# Minibinder variants against a fucolectin domain protein

The target is the fucolectin tachylectin-4 pentraxin-1 domain-containing protein from Cyprinoidei.

Target sequence: MKHHFILMQSFCFVTIFGWKNSAKQSKLMLYGAATQSSTFGNWFSEKAIDGNRGLLQLYTGCSSTLNETNPWWRVDLRYIYRVSEVVVTNRKDCCAEQINGVEIRIGNSLESNGNNNPICAVIPAIPAGESYSYSCAGMDGRYVNLIIPGDMKMLTLCEVECITIFSVE

Starting binder: RSLLEDFSLGVIKNIREAPEEEREENLKQGGEFLDEAVDQILKSKKLRKKLKKGLKKVMKVMKEEKDFDKAEKMAKEAVEEVKKLQ

The two are predicted to dock like this:
């Protein structure tokens, strides 16, 4: 029985070695950087960036919004990065089609909660429990937003991994 | 098929397929998930209570009788009954 602390250390980086004439990639560590439009039960926004794809226990590893209009999830990268890829892991427990039509948006504005930033990609489908990668090469941003336009939508994310080429320092 | 039916059948399937040592935790978490889903989807307080009671019986059948076919049938009937009363 769970009592008091369901705390997971959020890990969101993978360092990929850059060659002298090659692109560098890194996955970011992002404590407390995630928020979402609403929260279904204990499916908190941080579950999507906790460093595991939520596939070991079906009901404890994913973020989810309520069933609502235009649900969204956002991570604050803390600085402007050139985002190479966004990897998204879908729920395994059921309802894989819920993710269909998610817009991945990357930019620097919090206007409209970041949901007006430019589109990197639109997710057509991800099979249950699988992870798909979306190239965002050339897009710089501090905020990565996932939003489903429309009524009666539920946004469930078991992991979102932001792979960057470099930070602006 | 409705979202509540999809969620209920998904929970039953996942409990059925889970390793035995994980079944009790899956029963607990699946039940909590369904309780929240009922509250989100049904507007009527009476219908929420009615469906939650029906789904608790479904969970009990899986826990005590381990009869997953019966559980699926009961879940479909409970969801359909509530849908017809909406």
């Amino acid at each position: 029985m769970k009592h008091h602390f369901i705390l997971m250390q959020s890990f969101c980086f993978v360092t990929i070695f850059g060659w002298k004439n090659s692109a560098k990639q890194s996955k970011l560590m992002l404590y407390g950087a995630a928020t979402q439009s609403s929260t279904f039960g204990n499916w908190f926004s941080e579950k999507a960036i906790d460093g595991n794809r939520g596939l070991l226990q079906l009901y404890t590893g994913c973020s989810s919004t309520l069933n609502e209009t235009n649900p969204w999830w956002r991570v604050d990268l803390r600085y402007i990065y050139r985002v190479s890829e966004v990897v998204v892991t879908n729920r395994k427990d059921c309802c894989a089609e819920q993710i269909n039509g998610v817009e991945i948006r990357i930019g620097n504005s919090l206007e409209s909660n970041g949901n007006n930033n430019p589109i990197c990609a639109v997710i057509p489908a991800i099979p249950a429990g699988e992870s798909y990668s979306y190239s965002c090469a050339g897009m710089d941003g501090r905020y990565v937003n996932l939003i489903i336009p429309g009524d009666m939508k539920m946004l469930t994310l078991c992991e979102v991994e932001c792979i960057t080429i470099f930070s602006v320092e | 098929r409705s979202l509540l039916e999809d969620f209920s059948l998904g929970v039953i399937k996942n409990i059925r397929e889970a390793p035995e040592e994980e079944r009790e935790e899956n029963l607990k978490q699946g039940g909590e998930f369904l309780d929240e889903a009922v509250d989100q989807i049904l507007k009527s307080k009476k219908l929420r209570k009615k469906l939650k009671k029906g789904l608790k019986k479904v969970m009990k059948v899986m826990k005590e009788e381990k009869d997953f076919d019966k559980a699926e049938k009961m879940a479909k009937e409970a969801v359909e009954e509530v849908k017809k009363l909406q």

All structures and changes in binding described here were predicted by computation, and none was measured.

## 1. Glu25Tyr/Phe33Leu

Binder Glu25 had no steady contact, while Phe33 lay against target Phe40, Trp43 and Tyr59. The calculation strongly disfavored the variant and could not place it reliably. Leucine may have been too small for this aromatic patch, though Tyr25 could also have contributed.

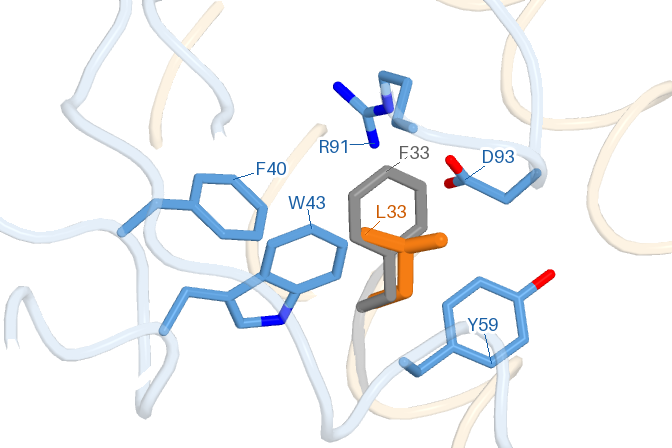
Phe33Leu overlaid on the earlier pose near target Phe40, Trp43 and Tyr59, with the old side chain gray, the new one orange and target residues blue. These views use one predicted model apiece and draw its polar contacts as dashes; the description keeps to bonds found in a majority of the models.

## 2. Gln29Val/Phe33Val

Both original binder residues, on helix 2, touched target Tyr59, and Phe33 also met Phe40 and Trp43. The modelled interface deteriorated sharply, leaving no dependable pose. Valine is short and less suited to helices, so it may have cost both reach and helical stability.

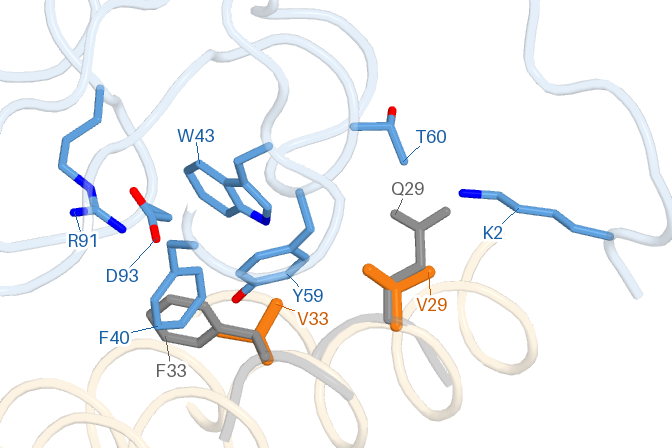
Gln29Val/Phe33Val overlaid on the earlier pose near target Phe40, Trp43 and Tyr59.

## 3. Leu3Trp/Gln40Arg

Binder Leu3 grazed target Asn67 and Gln98. Binder Gln40 rested on Leu66 and Asn67, hydrogen-bonding to the latter's backbone. This pair was heavily disfavored, and its placement was uncertain. Either larger side chain might have crowded the loop around Asn67.

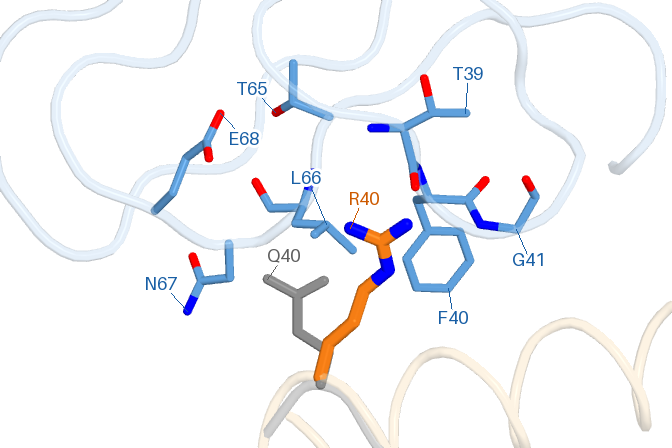
Gln40Arg overlaid on the earlier pose beside target Phe40, Leu66 and Asn67.

## 4. Lys28Arg/Ala37Asn

Binder Lys28 made no lasting contact, and Ala37 sat against target Phe40. The modelled interface became much worse, with no trustworthy arrangement. Since arginine preserved the charge at 28, the likelier cause was a larger, polar asparagine pressed against the target's ring.

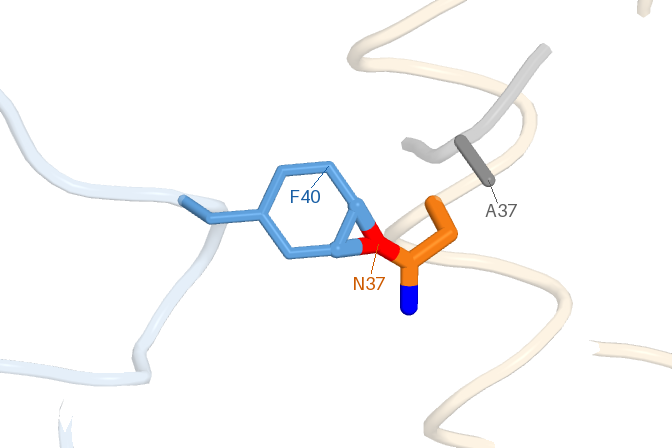
Ala37Asn beside target Phe40.

## 5. Lys28Leu/Gln40Arg

This variant replaced the binder's noncontacting Lys28 and again Gln40, the partner of target Leu66 and Asn67. The calculation disfavored it by a wide margin and left its position unresolved. Arg40 had now appeared in two poor variants, casting suspicion on it without isolating its effect.

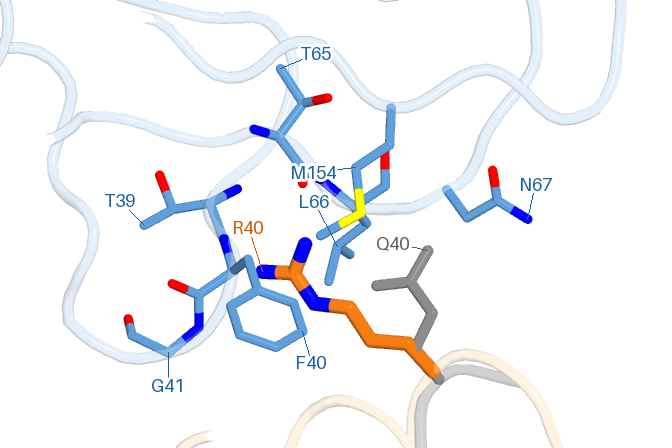
Gln40Arg overlaid on the earlier pose near target Thr65, Leu66 and Asn67.

## 6. Lys28Glu/Gln29Leu

Binder Lys28 had no regular partner, while its neighbor Gln29 leaned on target Tyr59. The modelled interface improved, and this became the best design so far, with both changes carried forward.

Leu29 kept the Tyr59 contact, and Glu28 still had no steady partner. Binder Lys13 gained a hydrogen bond to the backbone of target Lys92, and binder Asp6 was no longer close to the like-charged target Glu97. However, binder Asn14 lost its contact with Leu58 and its hydrogen bond to Tyr59. Leucine's nonpolar surface may have suited the tyrosine ring, or the charge reversal may have helped indirectly.

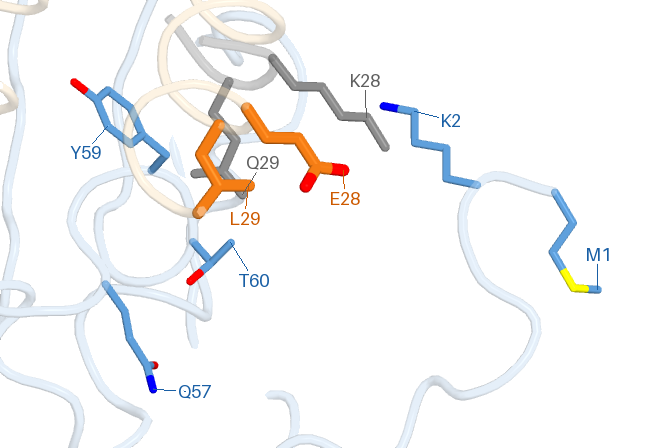
Lys28Glu/Gln29Leu near target Gln57, Tyr59 and Thr60.

## 7. Val11Phe/Asn26Pro

Binder Val11, on helix 1, nestled against target Tyr59, which Asn26 on helix 2 only brushed. Against the new best design, the variant was strongly disfavored and could not be positioned with confidence. Phenylalanine may have overfilled the space beside Tyr59, and proline, lacking a backbone NH, may have disturbed helix 2.

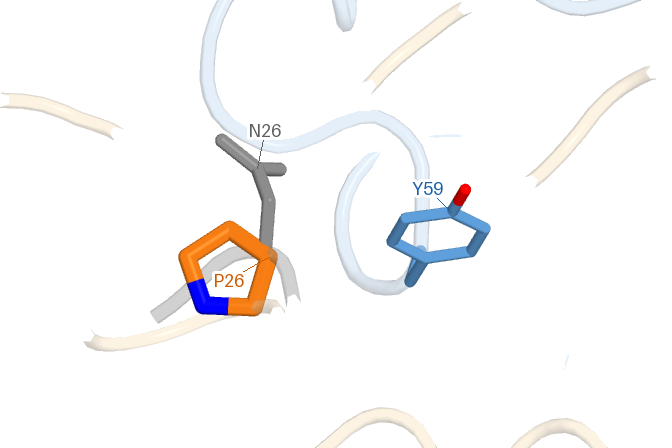
Asn26Pro overlaid on the earlier pose near target Tyr59.

## 8. Gly10Asn/Glu36Ser

Binder Gly10 lightly touched target Asp93 and Cys94, and Glu36 lay against Gly41. A large deterioration of the modelled interface followed, with no reliable pose. There may have been little room for a side chain at position 10, although the serine's share of the loss was unknown.

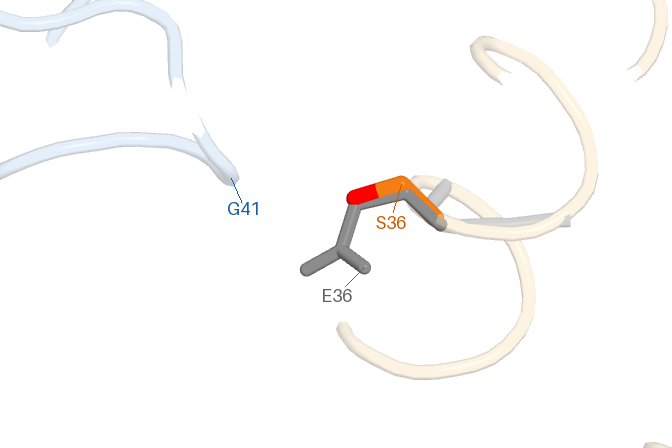
Glu36Ser overlaid on the earlier pose beside target Gly41.

## 9. Leu29Gln/Glu36Thr

Binder Leu29, in contact with target Tyr59, reverted to glutamine, and Glu36, against Gly41, became threonine. The calculation favored this variant, which became the best design so far and retained Glu28.

Gln29 only skimmed target Gln57 and Tyr59, as Thr36 did Phe40 and Gly41. Binder Asn14 recovered its Leu58 contact and Tyr59 hydrogen bond, while the Lys13 hydrogen bond disappeared and Asp6 again approached target Glu97. Better seating of Asn14 may have helped, but variant 6 had improved while losing those same interactions, so the contacts did not fully explain the gain.

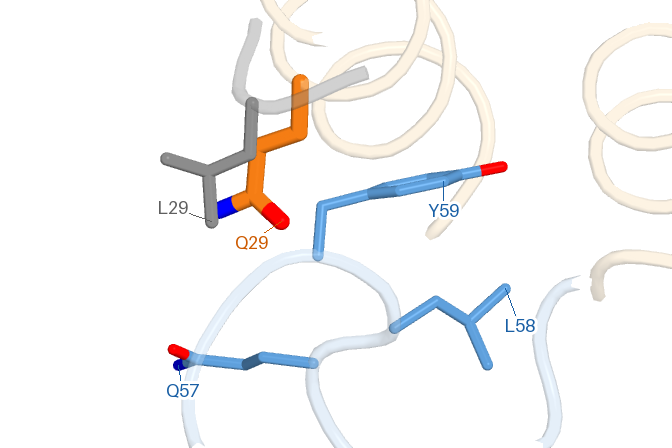
Leu29Gln beside target Gln57, Leu58 and Tyr59.

## 10. Phe33Tyr/Ala37Glu

Binder Phe33 occupied the patch formed by target Phe40, Trp43 and Tyr59, while Ala37 now just reached Phe40. The modelled interface deteriorated greatly, and no convincing pose emerged. Tyrosine kept the ring but added a hydroxyl, and glutamate added bulk and charge. Either could have been a poor match for this largely nonpolar surface.

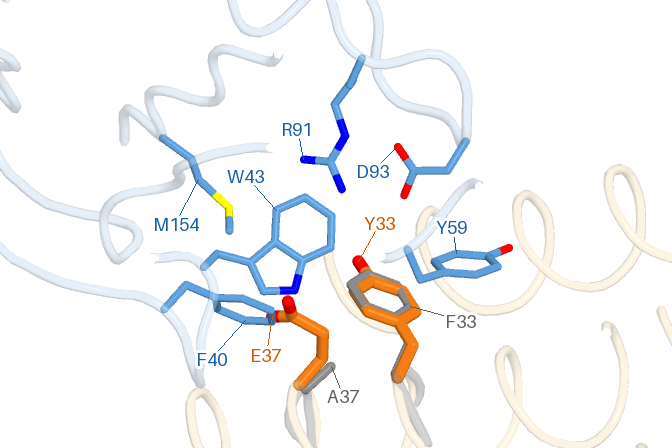
Phe33Tyr/Ala37Glu overlaid on the earlier pose near target Phe40, Trp43 and Tyr59.

## 11. Gly30Val/Ala37Ile

Binder Gly30 and Ala37 made glancing contact with target Tyr59 and Phe40, respectively. Enlarging both was strongly disfavored, leaving the placement in doubt. Nonpolar isoleucine had now joined asparagine and glutamate in poor variants at 37, suggesting limited space, though Val30 could equally have obstructed Tyr59.

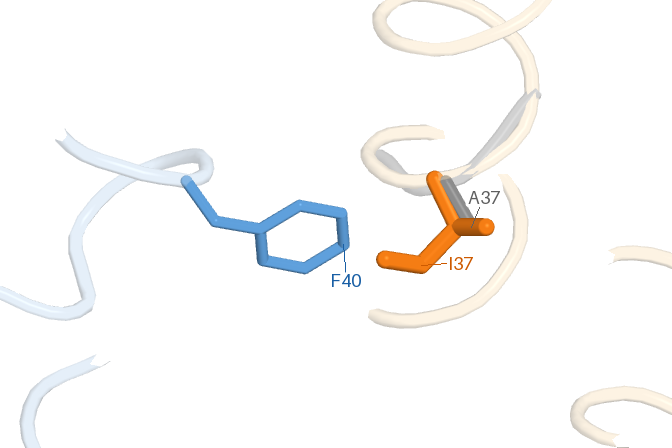
Ala37Ile overlaid on the earlier pose beside target Phe40.

## 12. Leu3Glu/Gln40Phe

In the best design so far, binder Leu3 rested on target Asn67, and binder Gln40 on target Phe40. The modelled interface worsened substantially.

The new phenylalanine spread across target Phe40, Gly41 and Asn42, but Glu3 scarcely reached Asn67. Binder Phe7 lost target Cys94 and Cys95, and Asp6 no longer lay near Glu97. Helix 1 had probably shifted, and neither the broader contact at 40 nor the relief of charge repulsion made up for it.

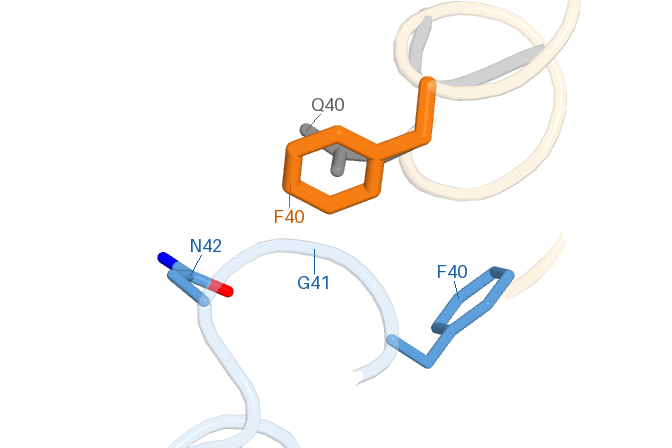
Gln40Phe near target Phe40, Gly41 and Asn42, with the old binder overlaid on the new pose.

## 13. Leu3Ser/Asn14Tyr

Binder Leu3 contacted target Asn67. Binder Asn14 lay against Leu58 and hydrogen-bonded to Tyr59 and the Asp93 backbone. The calculation heavily disfavored the pair.

Ser3 had no steady contact. Tyr14 touched Leu58 and Tyr59 and bonded to the Leu58 backbone, but both original hydrogen bonds were gone, and binder Phe7 lost target Phe40. The large ring apparently could not bridge the two target loops as the compact amide had, and losing leucine may have loosened helix 1.

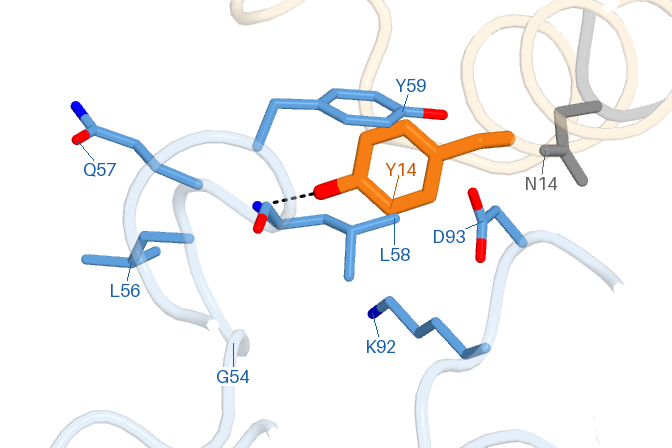
Asn14Tyr among target Leu58, Tyr59 and Asp93.

## 14. Asn14His/Gly30Asn

Binder Asn14 linked target Leu58, Tyr59 and Asp93, while Gly30 lay at the edge of Tyr59. Here the modelled interface deteriorated severely, and the pose was uncertain. Histidine can form hydrogen bonds, but perhaps not with asparagine's geometry, and Asn30 may have crowded Tyr59.

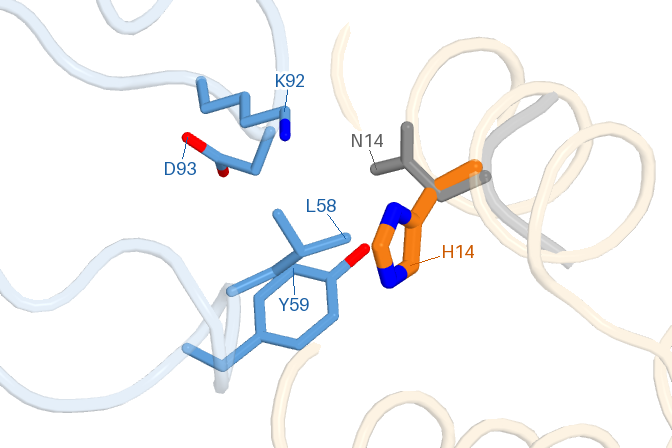
Asn14His overlaid on the earlier pose near target Leu58, Tyr59 and Asp93.

## 15. Asp6Glu/Thr36Val

Binder Asp6 sat near the like-charged target Glu97, and Thr36 grazed Phe40 and Gly41. The variant was disfavored, though less severely than the other rejected ones. Glu6 remained near Glu97, and Val36 made the same light contacts as threonine. The longer acid may have increased repulsion, or threonine's hydroxyl may have mattered, but the contacts did not distinguish these possibilities.

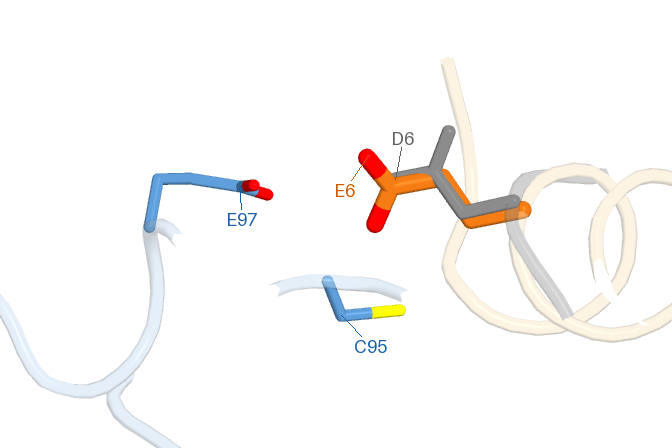
Asp6Glu near target Cys95 and Glu97.

## The final design and what the target wants

Variant 9 was the best overall, differing from the start by Lys28Glu/Glu36Thr. It was very strongly favored over the starting binder, and its interface was predicted with confidence.

Final binder: RSLLEDFSLGVIKNIREAPEEEREENLEQGGEFLDTAVDQILKSKKLRKKLKKGLKKVMKVMKEEKDFDKAEKMAKEAVEEVKKLQ

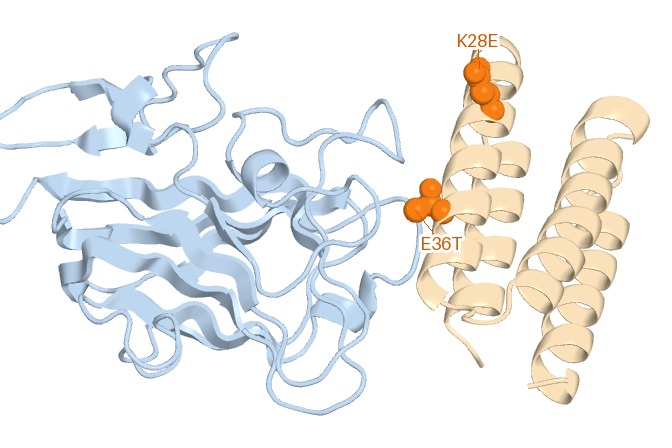
The final complex, with the target pale blue, the binder pale orange and side chains differing from the start as orange spheres.

The predictions favor a binder with two aromatic anchors: Phe33 against target Phe40, Trp43 and Tyr59, and Phe7 against Phe40, Cys94, Cys95 and Met154. Phe7 was never varied, but it lost contacts in two strongly disfavored variants. On helix 1, they also favor nonpolar Leu3 by target Asn67, compact Val11 against Tyr59, and the small amide of Asn14 bonding to Tyr59 and the Asp93 backbone. On helix 2, neutral Gln40 was preferred to arginine or phenylalanine.

Glu28 and Thr36 are worth keeping, although their slight or absent contacts did not explain the predicted gain, and position 29 accepted either glutamine or leucine. The calculations argue against enlarging binder Gly10, Gly30 or Ala37, replacing Phe33 or Asn14, or putting proline in helix 2. Removing the binder's negative charge at position 6, near target Glu97, remains untested. Because every variant combined two changes, these preferences for individual positions are inferences.